# Minibinder mutants against a Hyphomicrobiales DNA transformation protein

The target is a DNA transformation protein from Hyphomicrobiales, possibly one domain of it.

Target sequence: MDVADLVDIFQAFGPVRVKRMFGGHGVYRDTLMFALEVDGTIFLKADDSSKSLFEGAGARPFAYARQGGRTVVMSFWSLPDAALDDPAEAARWAELAFAAARRAQQAKMQRGMKPKLKPKAGAATRKN

Starting binder: MSAKKKLLAFMLFIIGNTISDHVDRTMARIRRNGGGEPSAAEREDYEDLVLLRADKMREFNAE

In silico complex, binder last:
Amino acid sequence: MDVADLVDIFQAFGPVRVKRMFGGHGVYRDTLMFALEVDGTIFLKADDSSKSLFEGAGARPFAYARQGGRTVVMSFWSLPDAALDDPAEAARWAELAFAAARRAQQAKMQRGMKPKLKPKAGAATRKN
Amino acid sequence: MSAKKKLLAFMLFIIGNTISDHVDRTMARIRRNGGGEPSAAEREDYEDLVLLRADKMREFNAE
């Protein structure tokens, strides 16, 4: 899936920027990444406010079984298949994803008002 | 970079984003409550994510 395909899919949502990242693409609006694409599958940012809507539509989270059998679920859920050929539906899901990205940004700005809450092993390696 | 190494890099990015979101939500909850500590569940979820990230980093470096 290329940049033009991603722009076309989200055409009813509004202007997006697509940036290549490793083996896929990141999709941004207003400097916020709300979607990403890997191997032809689009994943949308989700949080506790939107997860049930994705689940109800048959979307799947980006998830891994960890060694020891426990499944770890990520903050990204697949775009429902019906939206791939329906720009209005893709826009509906993109609105939910962008709202989740904005909530994450707001939480980050509140955290940034307090110095150095840093999980011991992980957050520092998020430099990109 | 091999296709496997590219996929591992992408996985590491997703895990990192998930960790950052988890930390941000935890801190926002603590702030709303006027202070305190992460709950046991919040600590366990964080640790699971960090361990997963370490597993995938090890795989990435081995490729």

All structures and changes in binding described here are computed, not measured.

## The middle of helix 1

Computed for I14->V: tighter binding to the target. The binder's I14 rests against target L36, F62, M74 and F76, and the shorter valine keeps the two aromatic partners. Binder L7, F10 and L52 gain contacts with target F62, G24 and A65 respectively, while binder M11, I15 and D21 lose theirs with target Y64, M74 and S75. Removing one carbon may let the helix settle differently on this hydrophobic surface. The mutant becomes the incumbent, the design on which further mutations are made.

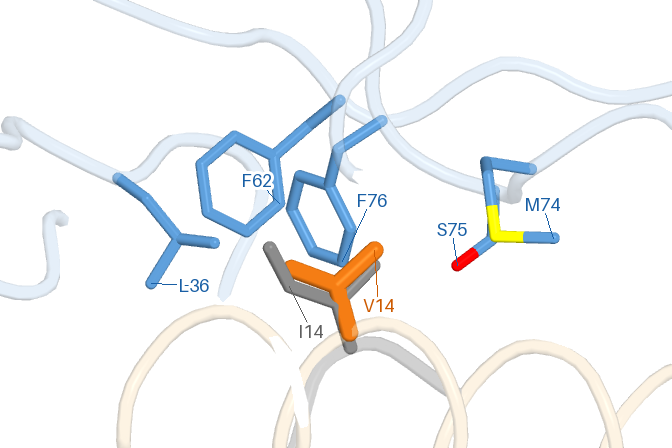
I14->V, with the old side chain in gray, the new one in orange, and target L36, F62, M74, S75 and F76 in blue. The close-ups each come from a single predicted structure, whose polar contacts are dashed; some don't hold up in repeat predictions, and the text doesn't count them.

Mutant T18->I is predicted to underperform the incumbent by a wide margin. The threonine lies against target M74 and hydrogen-bonds to both the backbone and side chain of target S75. With isoleucine, the binder cannot be placed reliably on the target. A larger side chain with no hydroxyl probably fits this polar spot poorly.

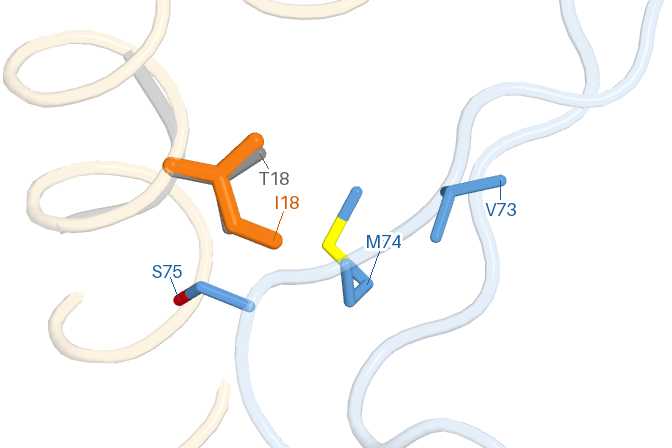
T18->I laid onto the incumbent's pose, beside target V73, M74 and S75.

## The C-terminal part of helix 1

The read on A28->M is probably no real difference in predicted affinity. The alanine only grazes target Q110, whereas methionine reaches A107 on the same target helix. The added hydrophobic contact seems too peripheral to matter, and the incumbent keeps A28.

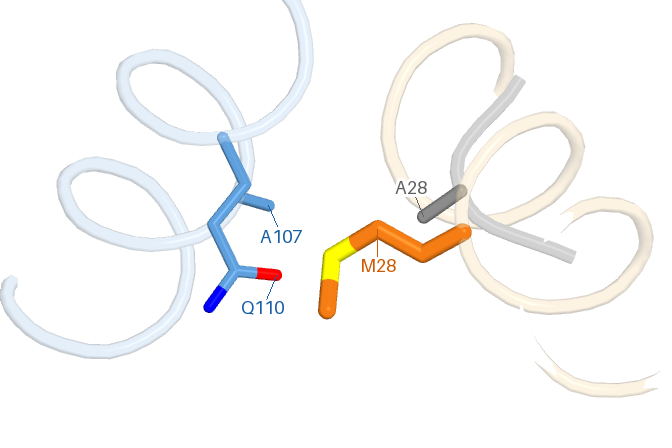
A28->M beside target A107 and Q110.

## Helix 1 against the target's strands

Computed for T18->L: much weaker binding to the target. Leucine cannot make the threonine's side-chain hydrogen bonds to target S75, and no dependable bound arrangement emerges. Leucine and isoleucine branch differently but fare alike, which suggests that the trouble is their added bulk or the missing hydroxyl.

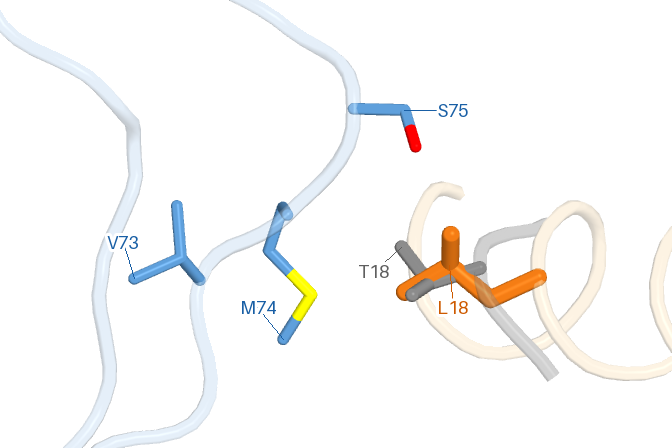
T18->L beside target V73, M74 and S75.

Mutant F10->Y underperforms the incumbent in the prediction. The binder's F10 nestles among target M21, F22, G24, L36, V38 and F62. Tyrosine keeps much of that packing and hydrogen-bonds to the backbone of target M21 and G24, but loses L36. The new bonds probably do not repay the cost of burying a hydroxyl in a largely nonpolar pocket.

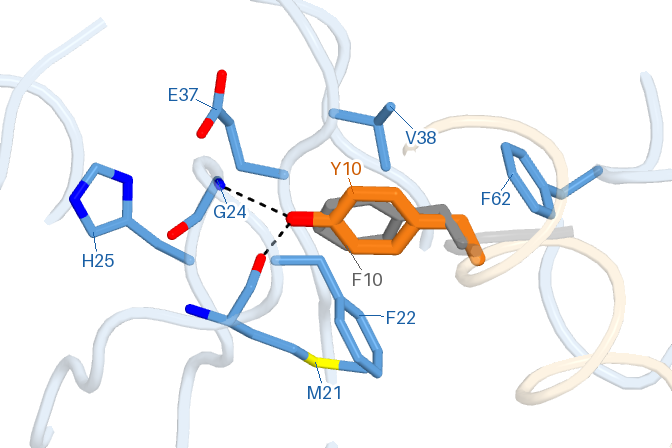
F10->Y among target M21, F22, G24, V38 and F62.

The read on I15->S is probably a large loss in predicted affinity. The isoleucine touches target A63, and the serine mutant has no trustworthy placement. So modest a contact hardly explains the size of the loss. Serine is small, polar and less favorable in a helix, so it may unsettle the binder's own structure.

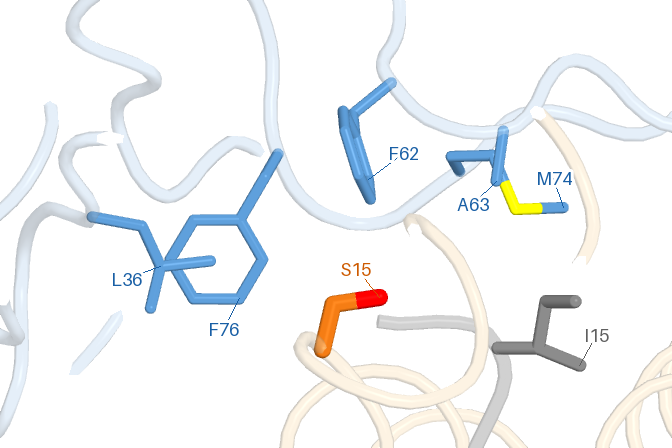
I15->S laid onto the incumbent's pose, near target F62, A63 and M74.

## Helix 2 beside target V73

Computed for D45->R: tighter binding to the target. The aspartate forms a salt bridge with target R70, which arginine gives up for a hydrogen bond to the backbone of target V73. Binder M11, I15 and L51 pick up target Y64, M74 and R66 respectively, while some helix 1 contacts with target F22 and F62 disappear. A long hydrogen-bond donor that reaches the strand's backbone appears to be worth more here than the charge pair. D45->R joins I14->V in the incumbent.

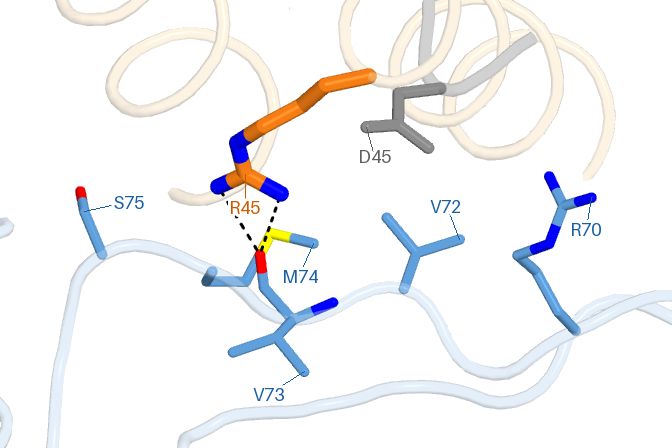
D45->R beside target R70, V72, V73 and M74.

## Helix 1 against the target's C-terminal region

Mutant R31->A is predicted to roughly match the incumbent. The arginine hydrogen-bonds to the backbone of target M113 and K114 and lies along those residues and P115. Alanine keeps only a contact with target K114. This target loop may be too mobile for bonds to it to add much, and the mutation is not carried forward.

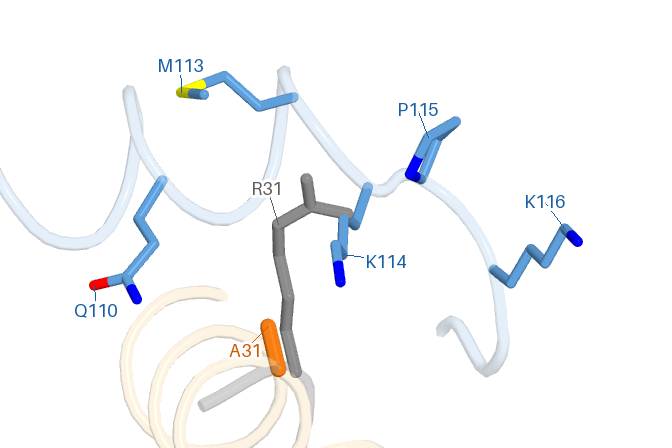
R31->A beside target M113, K114 and P115.

The read on R25->F is probably a gain in predicted affinity. The arginine forms a salt bridge with target D48, whereas phenylalanine lies against R103, A104 and A107 on a target helix. The two alanines and the aliphatic stem of R103 offer a nonpolar surface, and covering it plausibly gains more than a salt bridge that competes with water. R25->F enters the incumbent.

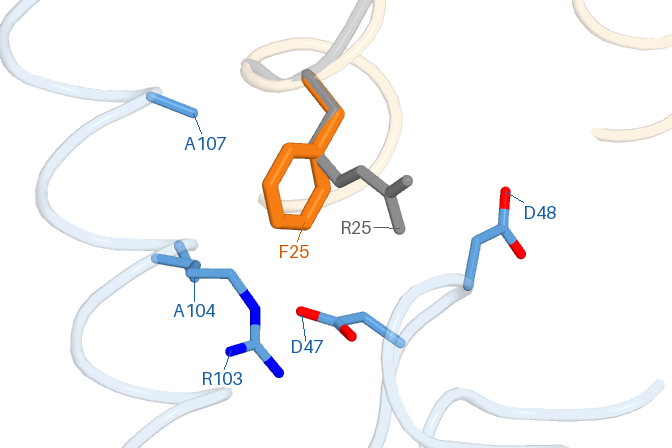
R25->F with target D48, R103, A104 and A107.

Computed for R32->E: essentially unaltered binding to the target. The arginine just brushes target Q110, and glutamate forms a salt bridge with target K116. As at binder position 31, a polar contact with the target's tail seems to count for little. R32 stays.

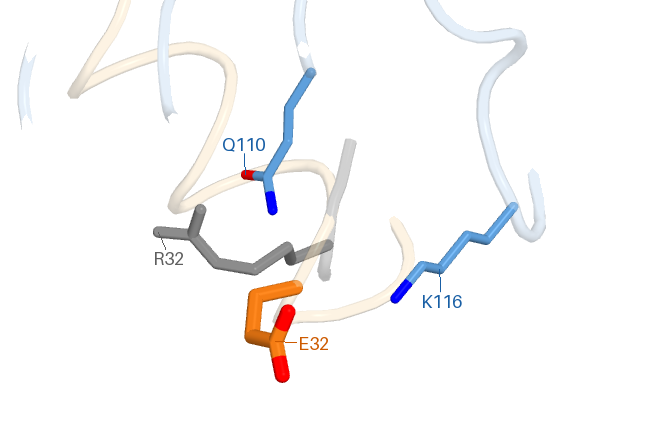
R32->E with target Q110 and K116.

## Helix 1 on the hydrophobic patch

Mutant F13->L stands about level with the incumbent in predicted binding. The phenylalanine contacts target M21 and M33, and leucine keeps M21 while trading M33 for F22. One hydrophobic contact apparently replaces another, so an aromatic ring does not look essential here. The incumbent retains F13.

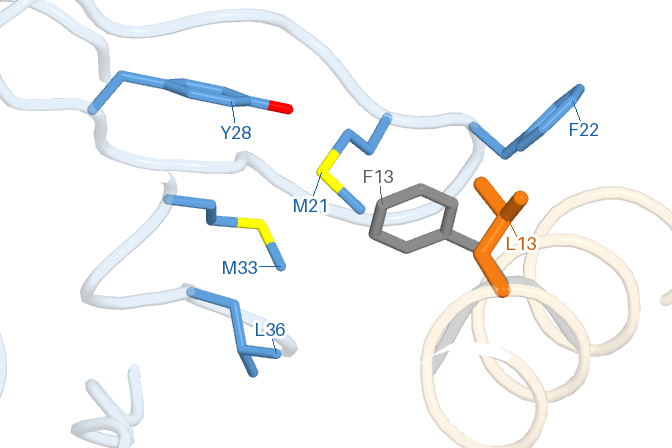
F13->L near target M21, F22 and M33.

The read on M11->W is probably no real change in modelled affinity. Methionine leans on target Y64, and tryptophan spreads across target F62, A63 and Y64. There is room for the large ring, but the broader contact brings no evident benefit, and the mutation is set aside.

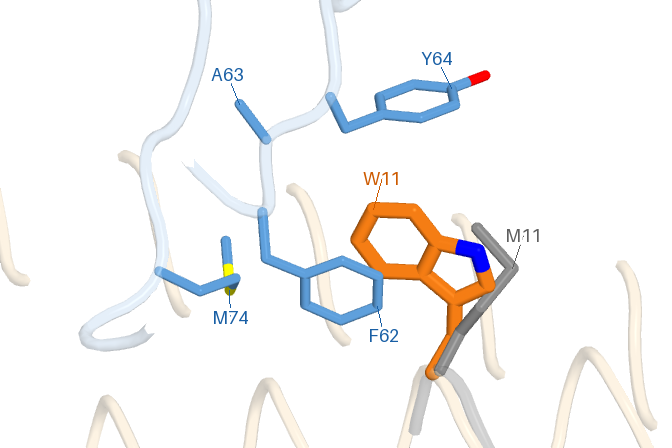
M11->W beside target F62, A63 and Y64.

Computed for F10->H: weaker binding to the target. In this incumbent, the phenylalanine contacts target M21, G24, L36, V38 and F62. Histidine keeps target M21 and V38, touches G23 and hydrogen-bonds to the backbone of E37, but loses the rest. Like tyrosine, it gains backbone bonding at the expense of packing, which suggests that the pocket prefers a wholly nonpolar ring.

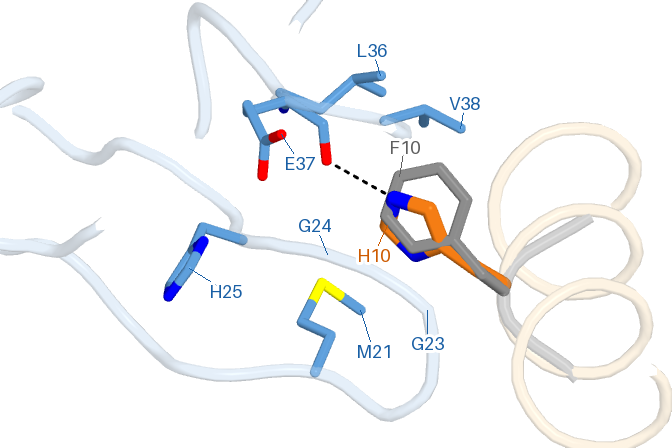
F10->H among target M21, G23, L36, E37 and V38.

Mutant T18->L, now made on an incumbent that includes D45->R + R25->F, is predicted to underperform it. Here the threonine contacts only target M74, and leucine reaches both M74 and F76. Binder F10 and V14 lose target F62, however, and binder N17 loses its hydrogen bond to target K45. New hydrogen bonds from binder R45 to target S75 and from binder D55 to the backbone of target Q67 do not compensate. The loss is milder than before, and the shifted contacts suggest that extra bulk at position 18 disturbs the seating of helix 1.

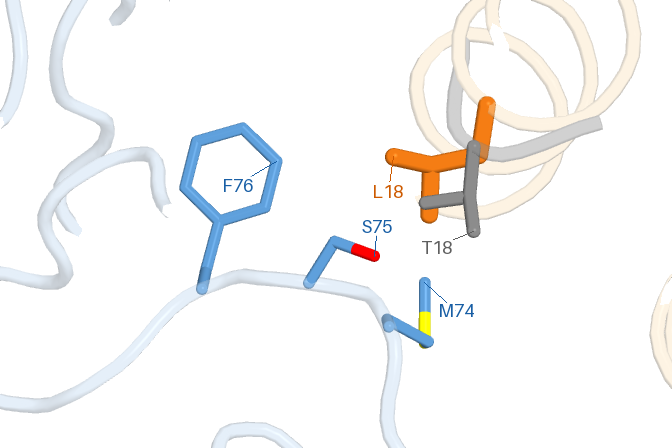
T18->L beside target M74, S75 and F76.

## Both helices near target Y64 to V73

The read on D55->H, in helix 2, is probably no real difference in predicted affinity. Aspartate and histidine both sit at the fringe of target R66 and Q67. Neither is closely engaged in these models, which may be why removing the negative charge has so little effect. D55 remains.

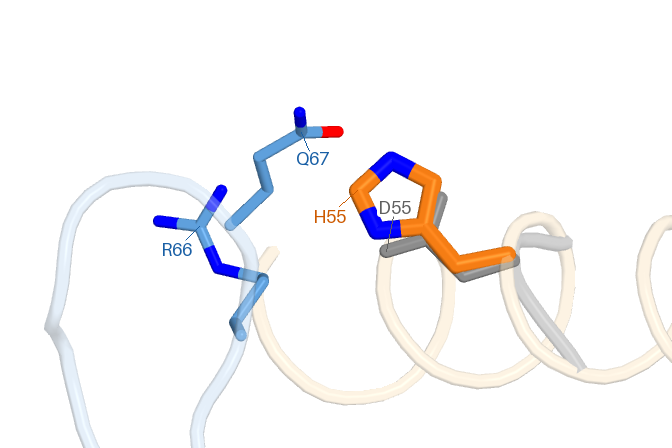
D55->H near target R66 and Q67.

Computed for M11->I, in helix 1: tighter binding to the target. Both side chains rest on target Y64. Elsewhere, binder D55 gains a hydrogen bond to the backbone of target Q67, and binder L49 loses touch with target M74. These contacts do not clearly explain the gain. Isoleucine is less flexible than methionine and more compact than tryptophan, so it may fit the site at a lower cost. M11->I is carried into the incumbent.

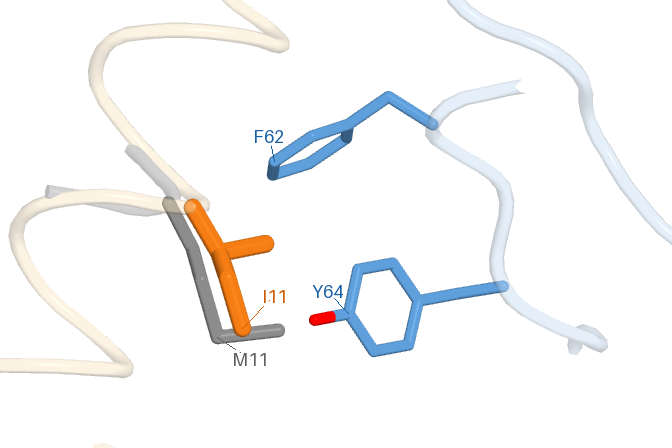
M11->I beside target F62 and Y64.

Mutant D55->E is predicted to be on a par with the incumbent. The aspartate now has a salt bridge to target R66 as well as its bond to the backbone of target Q67. Glutamate preserves the backbone bond and lies against both residues, but lacks the salt bridge. Taken with the histidine result, this points to a tolerant position, and D55 is kept.

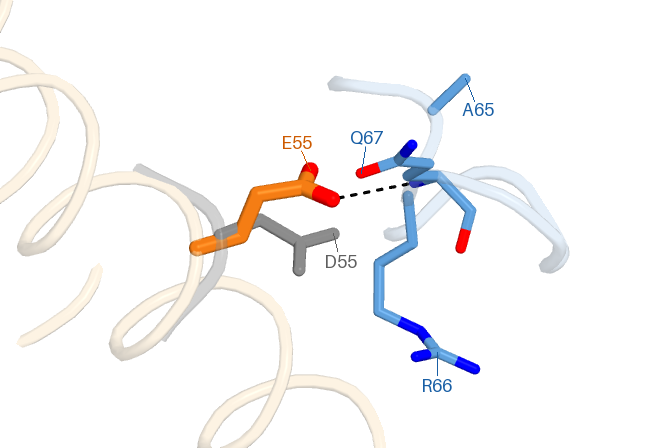
D55->E near target A65, R66 and Q67.

The read on L51->D, in helix 2, is probably little change in expected affinity. Leucine lies against target R66, and aspartate keeps that contact while adding a salt bridge. Binder E44 also meets target R70, but binder D55 loses its bond to the backbone of target Q67. The gains and losses may cancel, and the incumbent keeps L51.

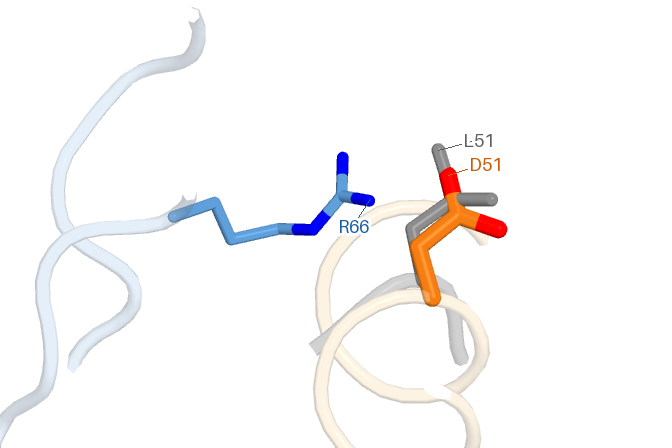
L51->D beside target R66.

Computed for R45->K, also in helix 2: about the same binding to the target. Lysine makes the same hydrogen bond to the backbone of target V73 as arginine, and binder E44 comes into contact with target R70. Either long, positively charged donor seems able to serve here. R45 stays.

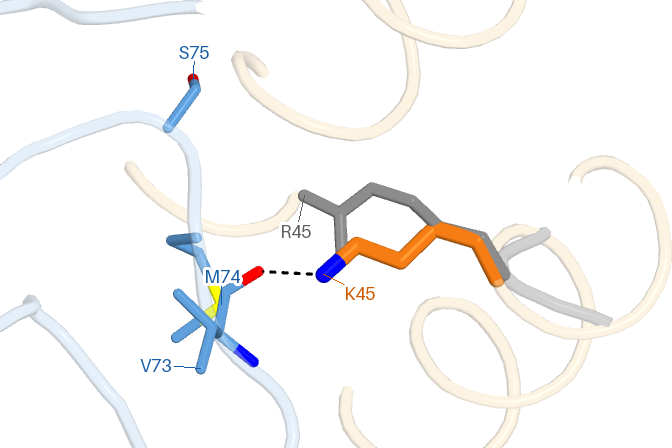
R45->K beside target V73, M74 and S75.

## The whole interface

The best design overall carries M11->I + I14->V + R25->F + D45->R. It is predicted to bind far better than the starting binder, and its interface is modelled with confidence.

Final binder: MSAKKKLLAFILFVIGNTISDHVDFTMARIRRNGGGEPSAAERERYEDLVLLRADKMREFNAE

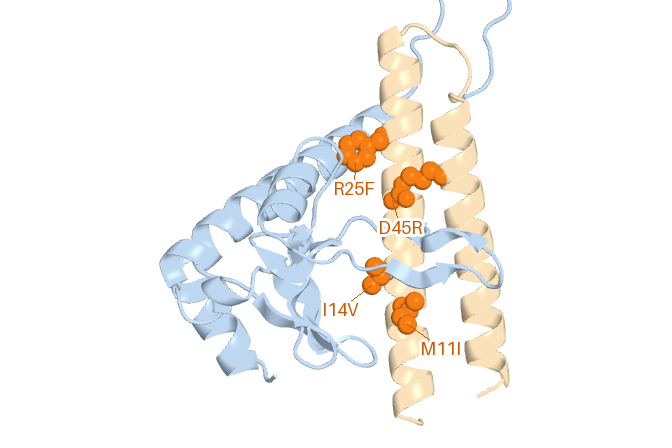
The final complex, with the target in pale blue, the binder in pale orange, and the side chains that differ from the start as orange spheres.

The predictions favor a hydrophobic face on helix 1, laid across target M21, L36, V38, F62, Y64, M74 and F76. Binder position 10 does best with phenylalanine, and the more polar tyrosine and histidine are to be avoided. Compact, branched side chains suit the neighboring positions, with isoleucine at 11 and valine at 14, while 13 accepts phenylalanine or leucine. Position 15 strongly favors isoleucine over serine, although it is not a main contact in the final model.

Beside that face, the models favor the small, polar threonine at binder position 18, next to target M74 and S75. Isoleucine and leucine both lower predicted binding there. Binder N17 and D21 engage target K45, and binder D24 pairs with target R111, though no mutant tests them directly. Against the target helix at R103 to A107, binder position 25 favors phenylalanine over arginine.

On helix 2, the predictions favor arginine or lysine over aspartate at position 45, within reach of the backbone of target V73. Binder L49 and L52 supply hydrophobic contacts whose importance is untested. The mutations tried at binder positions 28, 31, 32, 51 and 55 leave predicted binding about the same, even when they add a salt bridge. Overall, the predictions reward well-fitted hydrophobic side chains more than extra charge pairs at the rim.